User: How does a small helical binder grip a site where greasy side chains lie among charged groups and exposed backbone? The target is a DUF985 domain-containing protein from Actinomycetota.

Target sequence: MANLGDLTAAQVIDRLGLEYLNGEGVWIKLIWRSNAGNAIFAMLTRDDYSALHRLMEDELWTHVAGSSIDMLLLHPGGRSETTRIGPGLDDSAYALVPAGSWQGSSTGGDWALVTCALAPPFSGLELADGSTDLTAWHHSAARISELIRG

Starting binder: SSSDDDEESRAEVEFFVAIMFSYFLPAIKQGKTAEEALRNIRRDLDGLRLPQENKDEIFKEVKELAEEWARQQ

In silico complex, binder last:
Amino acid sequence: MANLGDLTAAQVIDRLGLEYLNGEGVWIKLIWRSNAGNAIFAMLTRDDYSALHRLMEDELWTHVAGSSIDMLLLHPGGRSETTRIGPGLDDSAYALVPAGSWQGSSTGGDWALVTCALAPPFSGLELADGSTDLTAWHHSAARISELIRG
Amino acid sequence: SSSDDDEESRAEVEFFVAIMFSYFLPAIKQGKTAEEALRNIRRDLDGLRLPQENKDEIFKEVKELAEEWARQQ
Repeated sequence: MANLGDLTAAQVIDRLGLEYLNGEGVWIKLIWRSNAGNAIFAMLTRDDYSALHRLMEDELWTHVAGSSIDMLLLHPGGRSETTRIGPGLDDSAYALVPAGSWQGSSTGGDWALVTCALAPPFSGLELADGSTDLTAWHHSAARISELIRG
Repeated sequence: SSSDDDEESRAEVEFFVAIMFSYFLPAIKQGKTAEEALRNIRRDLDGLRLPQENKDEIFKEVKELAEEWARQQ
């Protein structure tokens, strides 16, 4: 039986109408938006990543199809954590990203598809770059360097 | 209905205005002029497969936000 997992990244992009966000580096489609919140599809590919960024809203990631995602979270006050979102028995099916925490993600497989839901609705993002002070999270420096643009 | 299409179109415009304007201030911090930042945003927006009228409205609103920001400097 055919399912989304059988498709190439390009086929998923075309089927779902995903659009590439050049700054963050993910493919997205708006599912829904109102005054209460919004949700998107988001797809990561092996040759790119969801660049380290933070939001003003809580964000719930839920795995839909494809490979696992390795997410880095950098919380205010210096605490960091990693989580793997995916279909496996040792994966989490979801991750909650608190407002104000830096987040960055990548996949080791060809592609990974999630939904991302926000409440209240998305109002903008802050991308980390070379001028961003991330010294509170020095123990995560190697992973940070994999997820930062410029 | 036409009012449902308007609501969906408005939601899409609002979402992408927030995304595209998120790129404006970082470009300024990197040394680009407001005109350069807006040209880059227009180019990225033109590459999306959204309806042209939505892309035009998104750019108009991003430009208005950028101009308001500039007046406050």

Expert: It has to cover nonpolar surface while finding partners for the polar groups it buries. All structures and binding changes here are computed from modelled interfaces, and none is measured. Each variant is compared with the incumbent, the best design so far. Mutated residues are the binder's, and the partners they touch are the target's.

User: What does Glu12Leu/Phe15His/Leu48Ile do? Glu12 grazes Leu30, Phe15 nestles among Ile28, Leu30, Ile40 and Phe122, and Leu48 rests on Glu19.

Expert: It is predicted to bind far more weakly, with no reliable placement. Polar histidine may suit that greasy patch poorly, though the mutations cannot be separated.

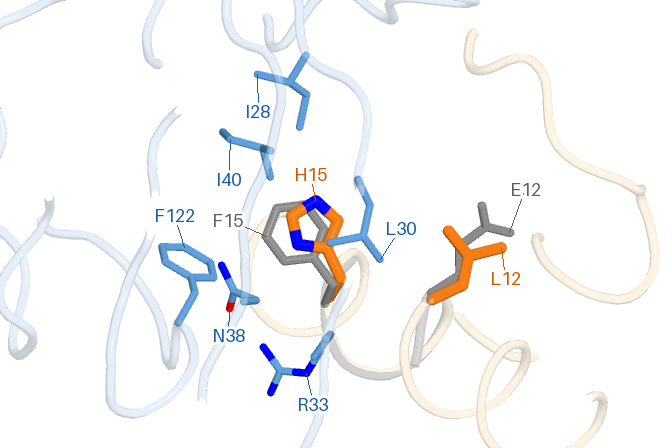
Phe15His/Glu12Leu overlaid near target Leu30 and Phe122, with old side chains gray, new ones orange and target residues blue. In every panel, a dashed line is a polar contact in that particular model; the text goes by what most predictions agree on, which may be fewer bonds.

User: And Glu12Val/Glu14Gly/Arg49Lys? Besides Glu12's light touch, Glu14 forms a salt bridge with Arg33, while Arg49 forms one with Glu19 and hydrogen-bonds to Leu18's backbone.

Expert: Predicted binding is greatly reduced, and the pose is uncertain. Glycine removes a charge and may loosen the first helix.

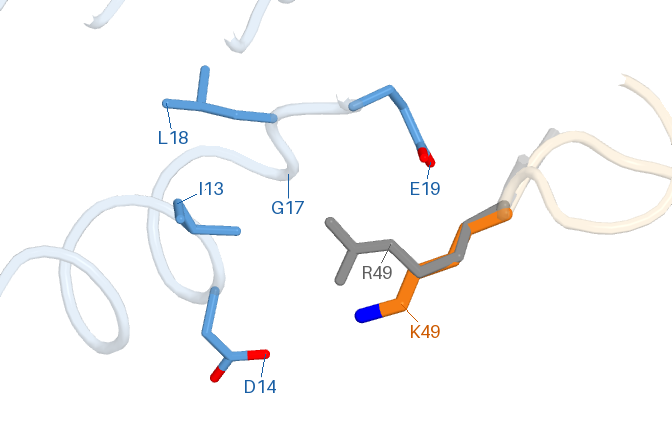
Arg49Lys overlaid near target Leu18 and Glu19.

User: What about Glu12Gln/Glu14Ser/Arg49Lys, replacing those same residues?

Expert: This is predicted to be very harmful. Ser14 hydrogen-bonds to Arg33 and Lys49 keeps a backbone bond to Glu19, but the salt bridges and the Leu18 bond vanish, as does binder Ser22's bond to Leu125. Lysine apparently cannot reproduce arginine's contacts here.

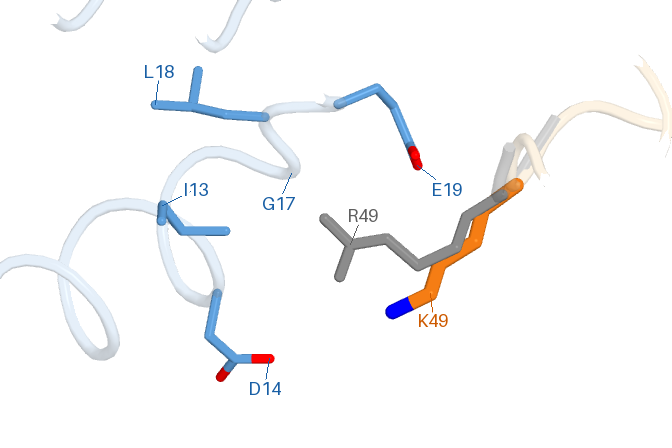
Arg49Lys beside target Leu18 and Glu19.

User: In the first helix, Ala11 touches Arg33 and Tyr23 lies against Gly23 and Leu127; loop residue Leu50 skims Glu19. How does Ala11Pro/Tyr23Ala/Leu50Ala fare?

Expert: It is predicted to bind more weakly. The binder sits differently, with Pro11 against Ala36 and Ala23 against Tyr94. Lost bulk or a distorted helix could explain the move.

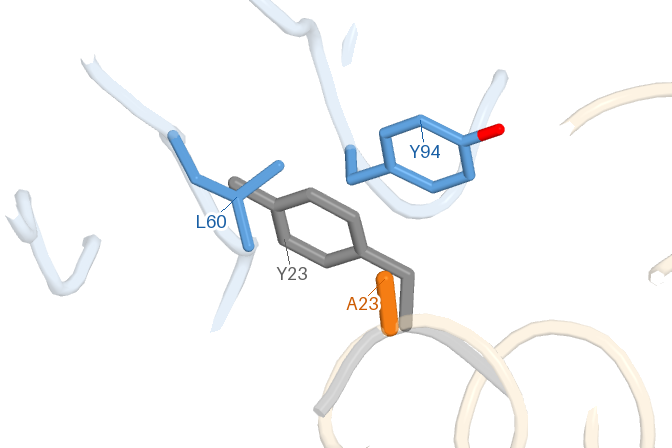
Tyr23Ala near target Leu60 and Tyr94, with the old binder overlaid on the new pose.

User: Consider Glu12Leu/Ala18Val/Arg49Gln. Glu12 is by Leu30, Ala18 meets Phe122 and Ser123, and Arg49 holds Leu18 and Glu19.

Expert: It is predicted to weaken binding severely, leaving no trustworthy pose. Glutamine lacks the charge for Glu19, and branched valine may fit poorly in the helix.

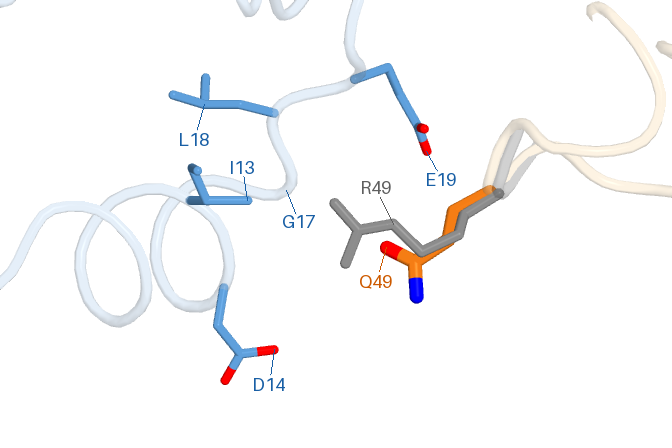
Arg49Gln overlaid near target Leu18 and Glu19.

User: Ser22, in the first helix, touches Leu125 and hydrogen-bonds to its backbone. What about Ser22Gln alone?

Expert: Predicted binding is sharply reduced, and the placement is unclear. Glutamine can hydrogen-bond too, but is probably too long for a helix lying this close to the target's loop.

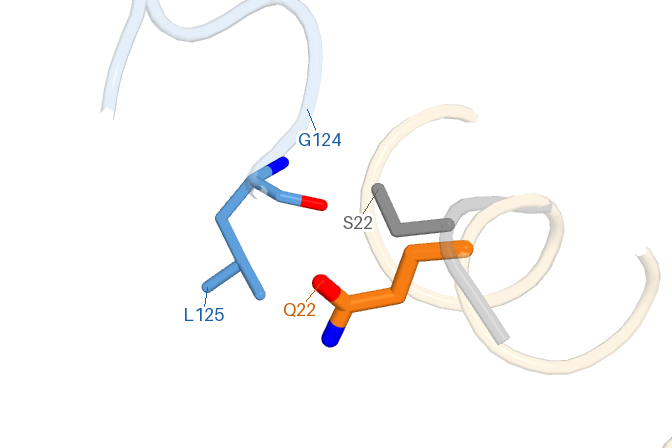
Ser22Gln beside target Gly124 and Leu125.

User: And Glu12Ile/Glu14Ser/Phe15Trp, changing the residues at Leu30, Arg33 and the greasy patch?

Expert: The variant is predicted to bind much more weakly, without a dependable pose. Tryptophan may overfill the patch, but the charge facing Arg33 is also gone.

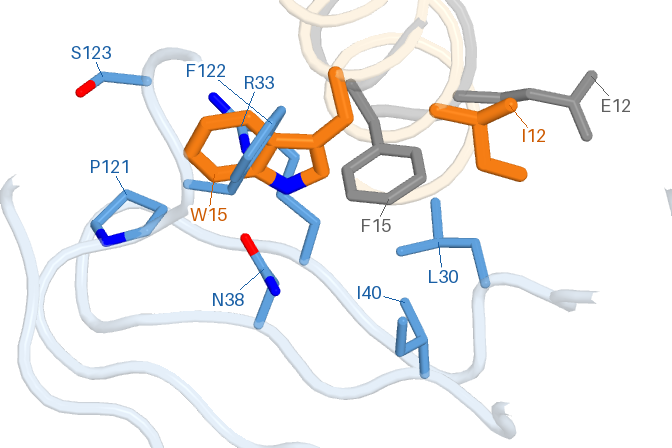
Phe15Trp/Glu12Ile overlaid near target Leu30, Ile40 and Phe122.

User: What of Glu14Ser/Leu50Val? Glu14 pairs with Arg33, and Leu50 only brushes Glu19.

Expert: It is predicted to be harmful. Val50 stays peripheral, and binder Phe15 gains contact with Arg33. Ser14 offers a hydrogen bond in place of the salt bridge, which is the likelier cost.

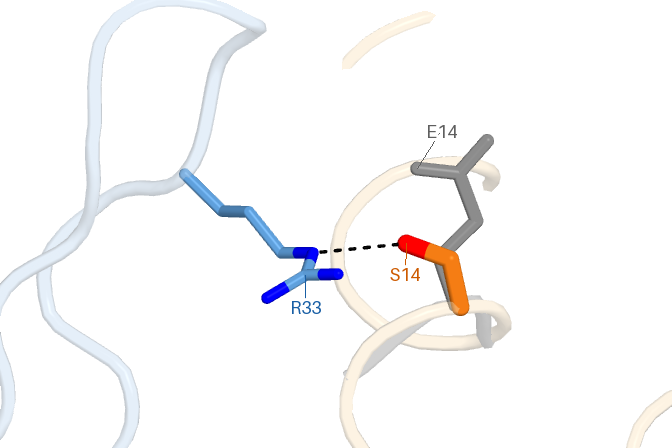
Glu14Ser beside target Arg33.

User: How about Glu14His/Ser22Leu/Arg49His, at the polar links to Arg33, Leu125 and Glu19?

Expert: Predicted binding is drastically reduced, and no pose is convincing. Mostly neutral histidine is a poor substitute in a salt bridge, and leucine has no hydroxyl, so any of these might contribute.

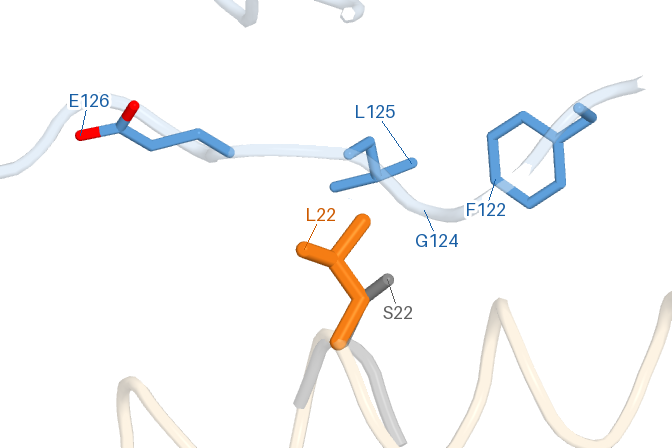
Ser22Leu overlaid near target Gly124 and Leu125.

User: What does Phe15Ile/Ile19Ala/Arg49Gly do? Phe15 fills the patch, Ile19 touches Leu21 and Phe122, and Arg49 grips Leu18 and Glu19.

Expert: It is predicted to weaken binding. Ile15 touches Leu30, Arg33 and Phe122 but misses Ile28 and Ile40. Ala19 keeps its neighbours, while Gly49 retains only the backbone bond to Glu19. Thinner packing and the lost charge are both plausible causes.

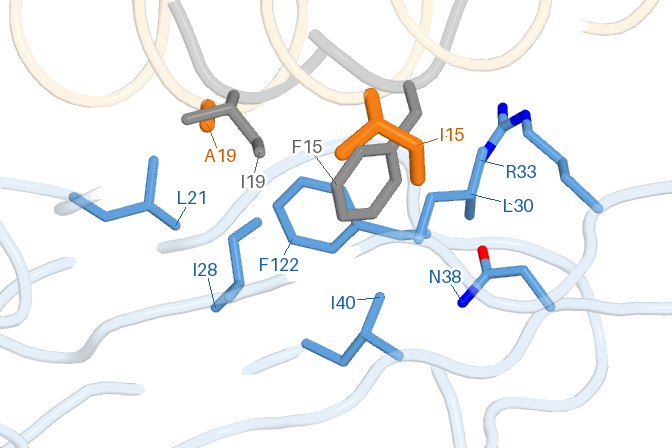
Phe15Ile/Ile19Ala near target Leu21, Leu30 and Phe122.

User: And Ser22Pro/Arg49His, at the residues bonded to Leu125 and Glu19?

Expert: This is predicted to be highly harmful, with the binder's position unresolved. Proline removes the hydroxyl and may kink the helix, while histidine lacks arginine's reach.

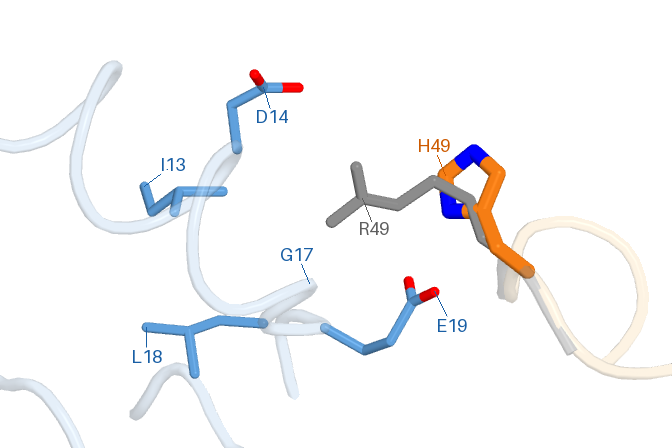
Arg49His beside target Leu18 and Glu19.

User: Leu48, in a binder loop, rests on Glu19. What about Leu48Phe?

Expert: It is predicted to bind more tightly and becomes the incumbent. Phe48 touches the same partner, so the contacts do not explain the gain, though a broader side chain may cover that strand better.

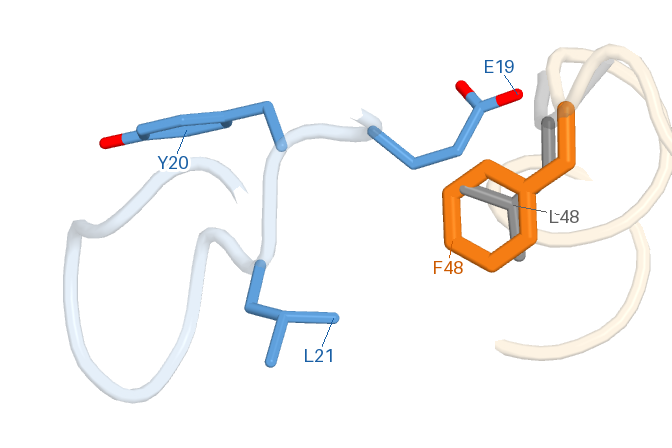
Leu48Phe beside target Glu19, Tyr20 and Leu21.

User: How does Ile19Leu/Pro26Gln/Phe48Arg compare? Ile19 meets Leu21 and Phe122, Pro26 has no lasting partner, and Phe48 lies on Glu19.

Expert: Predicted binding is improved, and all these mutations carry forward. Arg48 forms a salt bridge with Glu19 and hydrogen-bonds to Tyr20's backbone. Gln26 bonds to Asp129 and Leu127's backbone, while Leu19 keeps only Phe122. Binder Tyr23 trades its packing for a bond to Asn22's backbone. The new polar links probably help, but no single mutation can be credited.

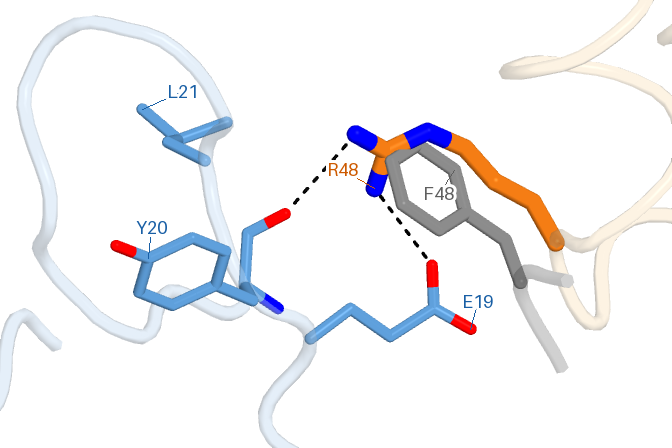
Phe48Arg beside target Glu19, Tyr20 and Leu21.

User: What about Phe15Tyr, adding a hydroxyl to the ring among Ile28, Leu30, Ile40 and Phe122?

Expert: Predicted binding is essentially unchanged, so the incumbent stays. Tyr15 exchanges Ile28 for Asn38 and keeps the rest, suggesting that a ring of this size is what fits. Elsewhere, binder Tyr23 loses its Asn22 bond and Arg49 its salt bridge.

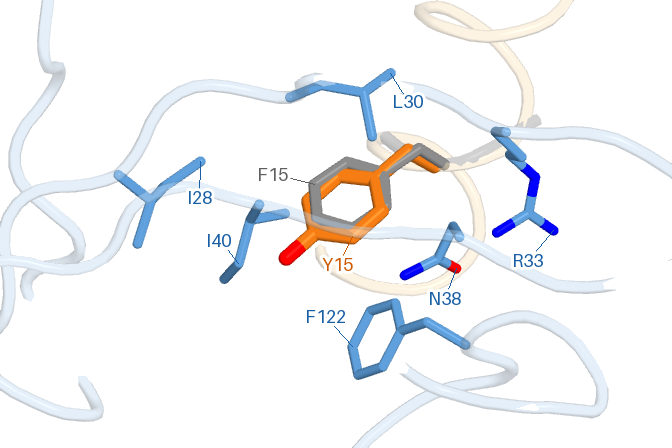
Phe15Tyr among target Leu30, Asn38, Ile40 and Phe122.

User: And Phe15Ile/Asp44Pro/Arg48Asp? Phe15 occupies the patch, Asp44 in the second helix grazes Asn22, and Arg48 holds Glu19 and Tyr20.

Expert: It is predicted to bind far more weakly. Asp48 puts a negative charge beside Glu19, and binder Arg49 loses its salt bridge too. Ile15 keeps only Leu30 of the original patch, and Pro44 still grazes Asn22. Repulsion and poorer packing probably combine.

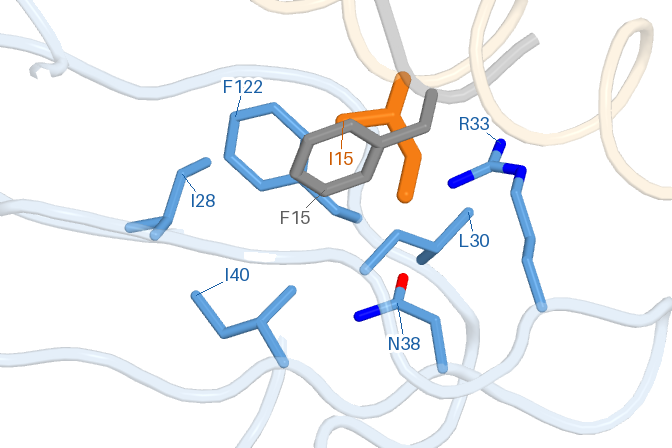
Phe15Ile near target Leu30, Arg33 and Asn38.

User: Ser22 now touches Gly124 and Leu125 and bonds to the latter's backbone. What does Ser22Met do?

Expert: It is predicted to weaken binding greatly. Met22 touches the same residues without the hydrogen bond, and binder Gln26 loses its bond to Asp129. As with the other replacements, this suggests a need for a short hydrogen-bonding side chain.

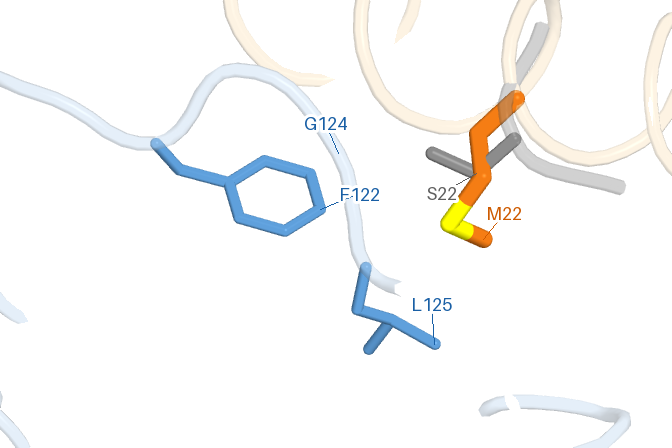
Ser22Met beside target Gly124 and Leu125.

User: What of Phe15His/Gln26Glu? Phe15 sits in the patch, and Gln26 bonds to Leu127 and Asp129.

Expert: The pair is predicted to be harmful. His15 hydrogen-bonds to Arg33 but leaves Ile28 and Ile40. Glu26 loses glutamine's bonds and sits near Asp129, which probably repels it.

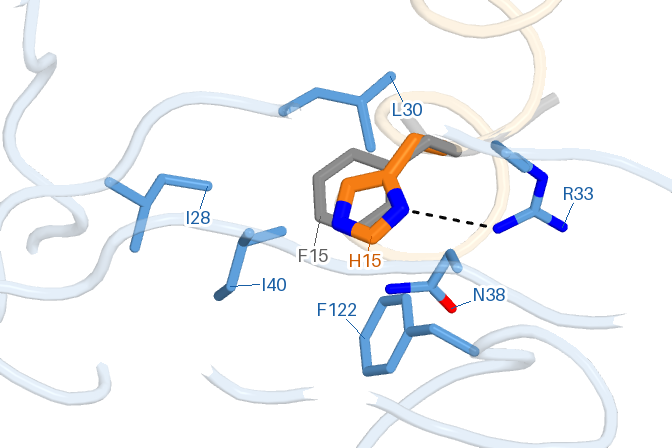
Phe15His near target Leu30, Arg33 and Phe122.

User: How about Ala18Pro/Ile28Arg? Ala18 meets Phe122 and Ser123, while the binder's Ile28 has no consistent partner.

Expert: It is predicted to strengthen binding and becomes the incumbent. Pro18 keeps alanine's partners and Arg28 finds no stable one, so the contacts leave the gain unexplained. Helix shape or overall charge might matter.

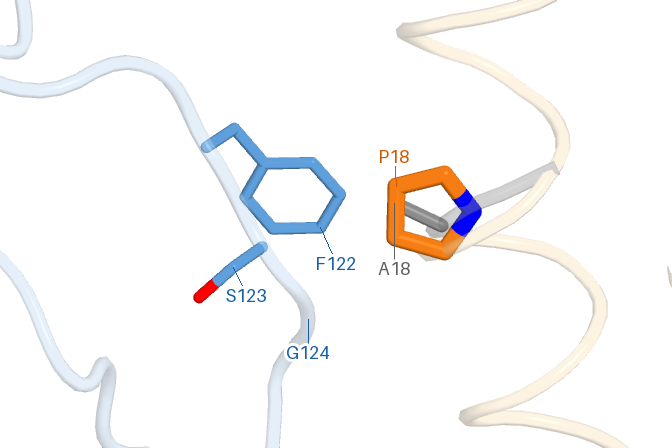
Ala18Pro beside target Phe122 and Ser123.

User: And Ala11Tyr/Phe15Val? Ala11 now just brushes Leu30 and Arg33, and Phe15 spans the patch.

Expert: Predicted binding is heavily reduced. Tyr11 and Val15 both lie against Leu30 and Arg33, but position 15 loses Ile28, Ile40 and Phe122. The nearby ring apparently cannot compensate, nor can a new salt bridge from binder Lys29 to Glu126.

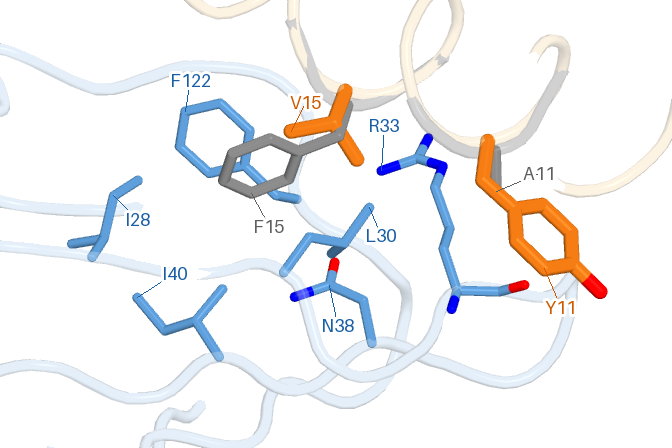
Phe15Val/Ala11Tyr near target Leu30, Arg33 and Phe122.

User: Which design is best overall, and what does this target want?

Expert: The best carries Ala18Pro/Ile19Leu/Pro26Gln/Ile28Arg/Leu48Arg. It is predicted to bind much more tightly than the start, with a confidently modelled interface.

Final binder: SSSDDDEESRAEVEFFVPLMFSYFLQARKQGKTAEEALRNIRRDLDGRRLPQENKDEIFKEVKELAEEWARQQ

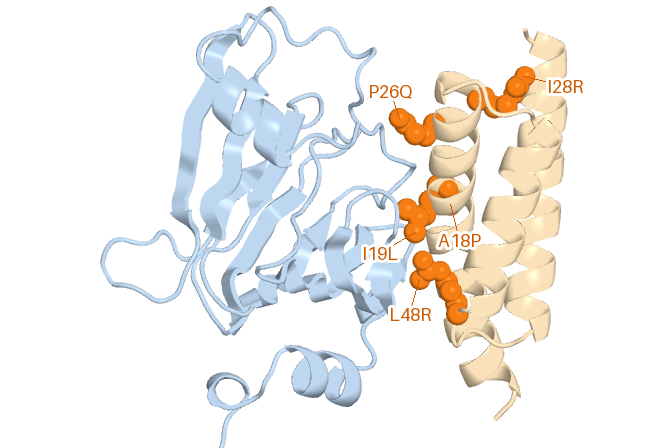
The final complex, with the target pale blue, the binder pale orange and side chains changed from the start as orange spheres.

The predictions favor a nonpolar centre with matched polar edges. Binder position 15 suits phenylalanine or tyrosine over target Leu30, Ile40 and Phe122, with Pro18 and Leu19 also against Phe122. Position 22 suits serine, bonded to the backbone of target Leu125.

Around that centre, they favor binder Glu14 facing target Arg33, and binder Arg48 and Arg49 facing target Glu19. Binder Gln26 and Lys29 meet target Asp129, and binder Asp44 bonds to target Asn22. Most of these preferences are inferred from combined mutations or from contacts alone.

The predictions argue against bulkier or nonpolar residues at binder position 22, small aliphatic residues or histidine at 15, giving up the charges at 14 and 49, and acids at 26 or 48, where the target is already negative.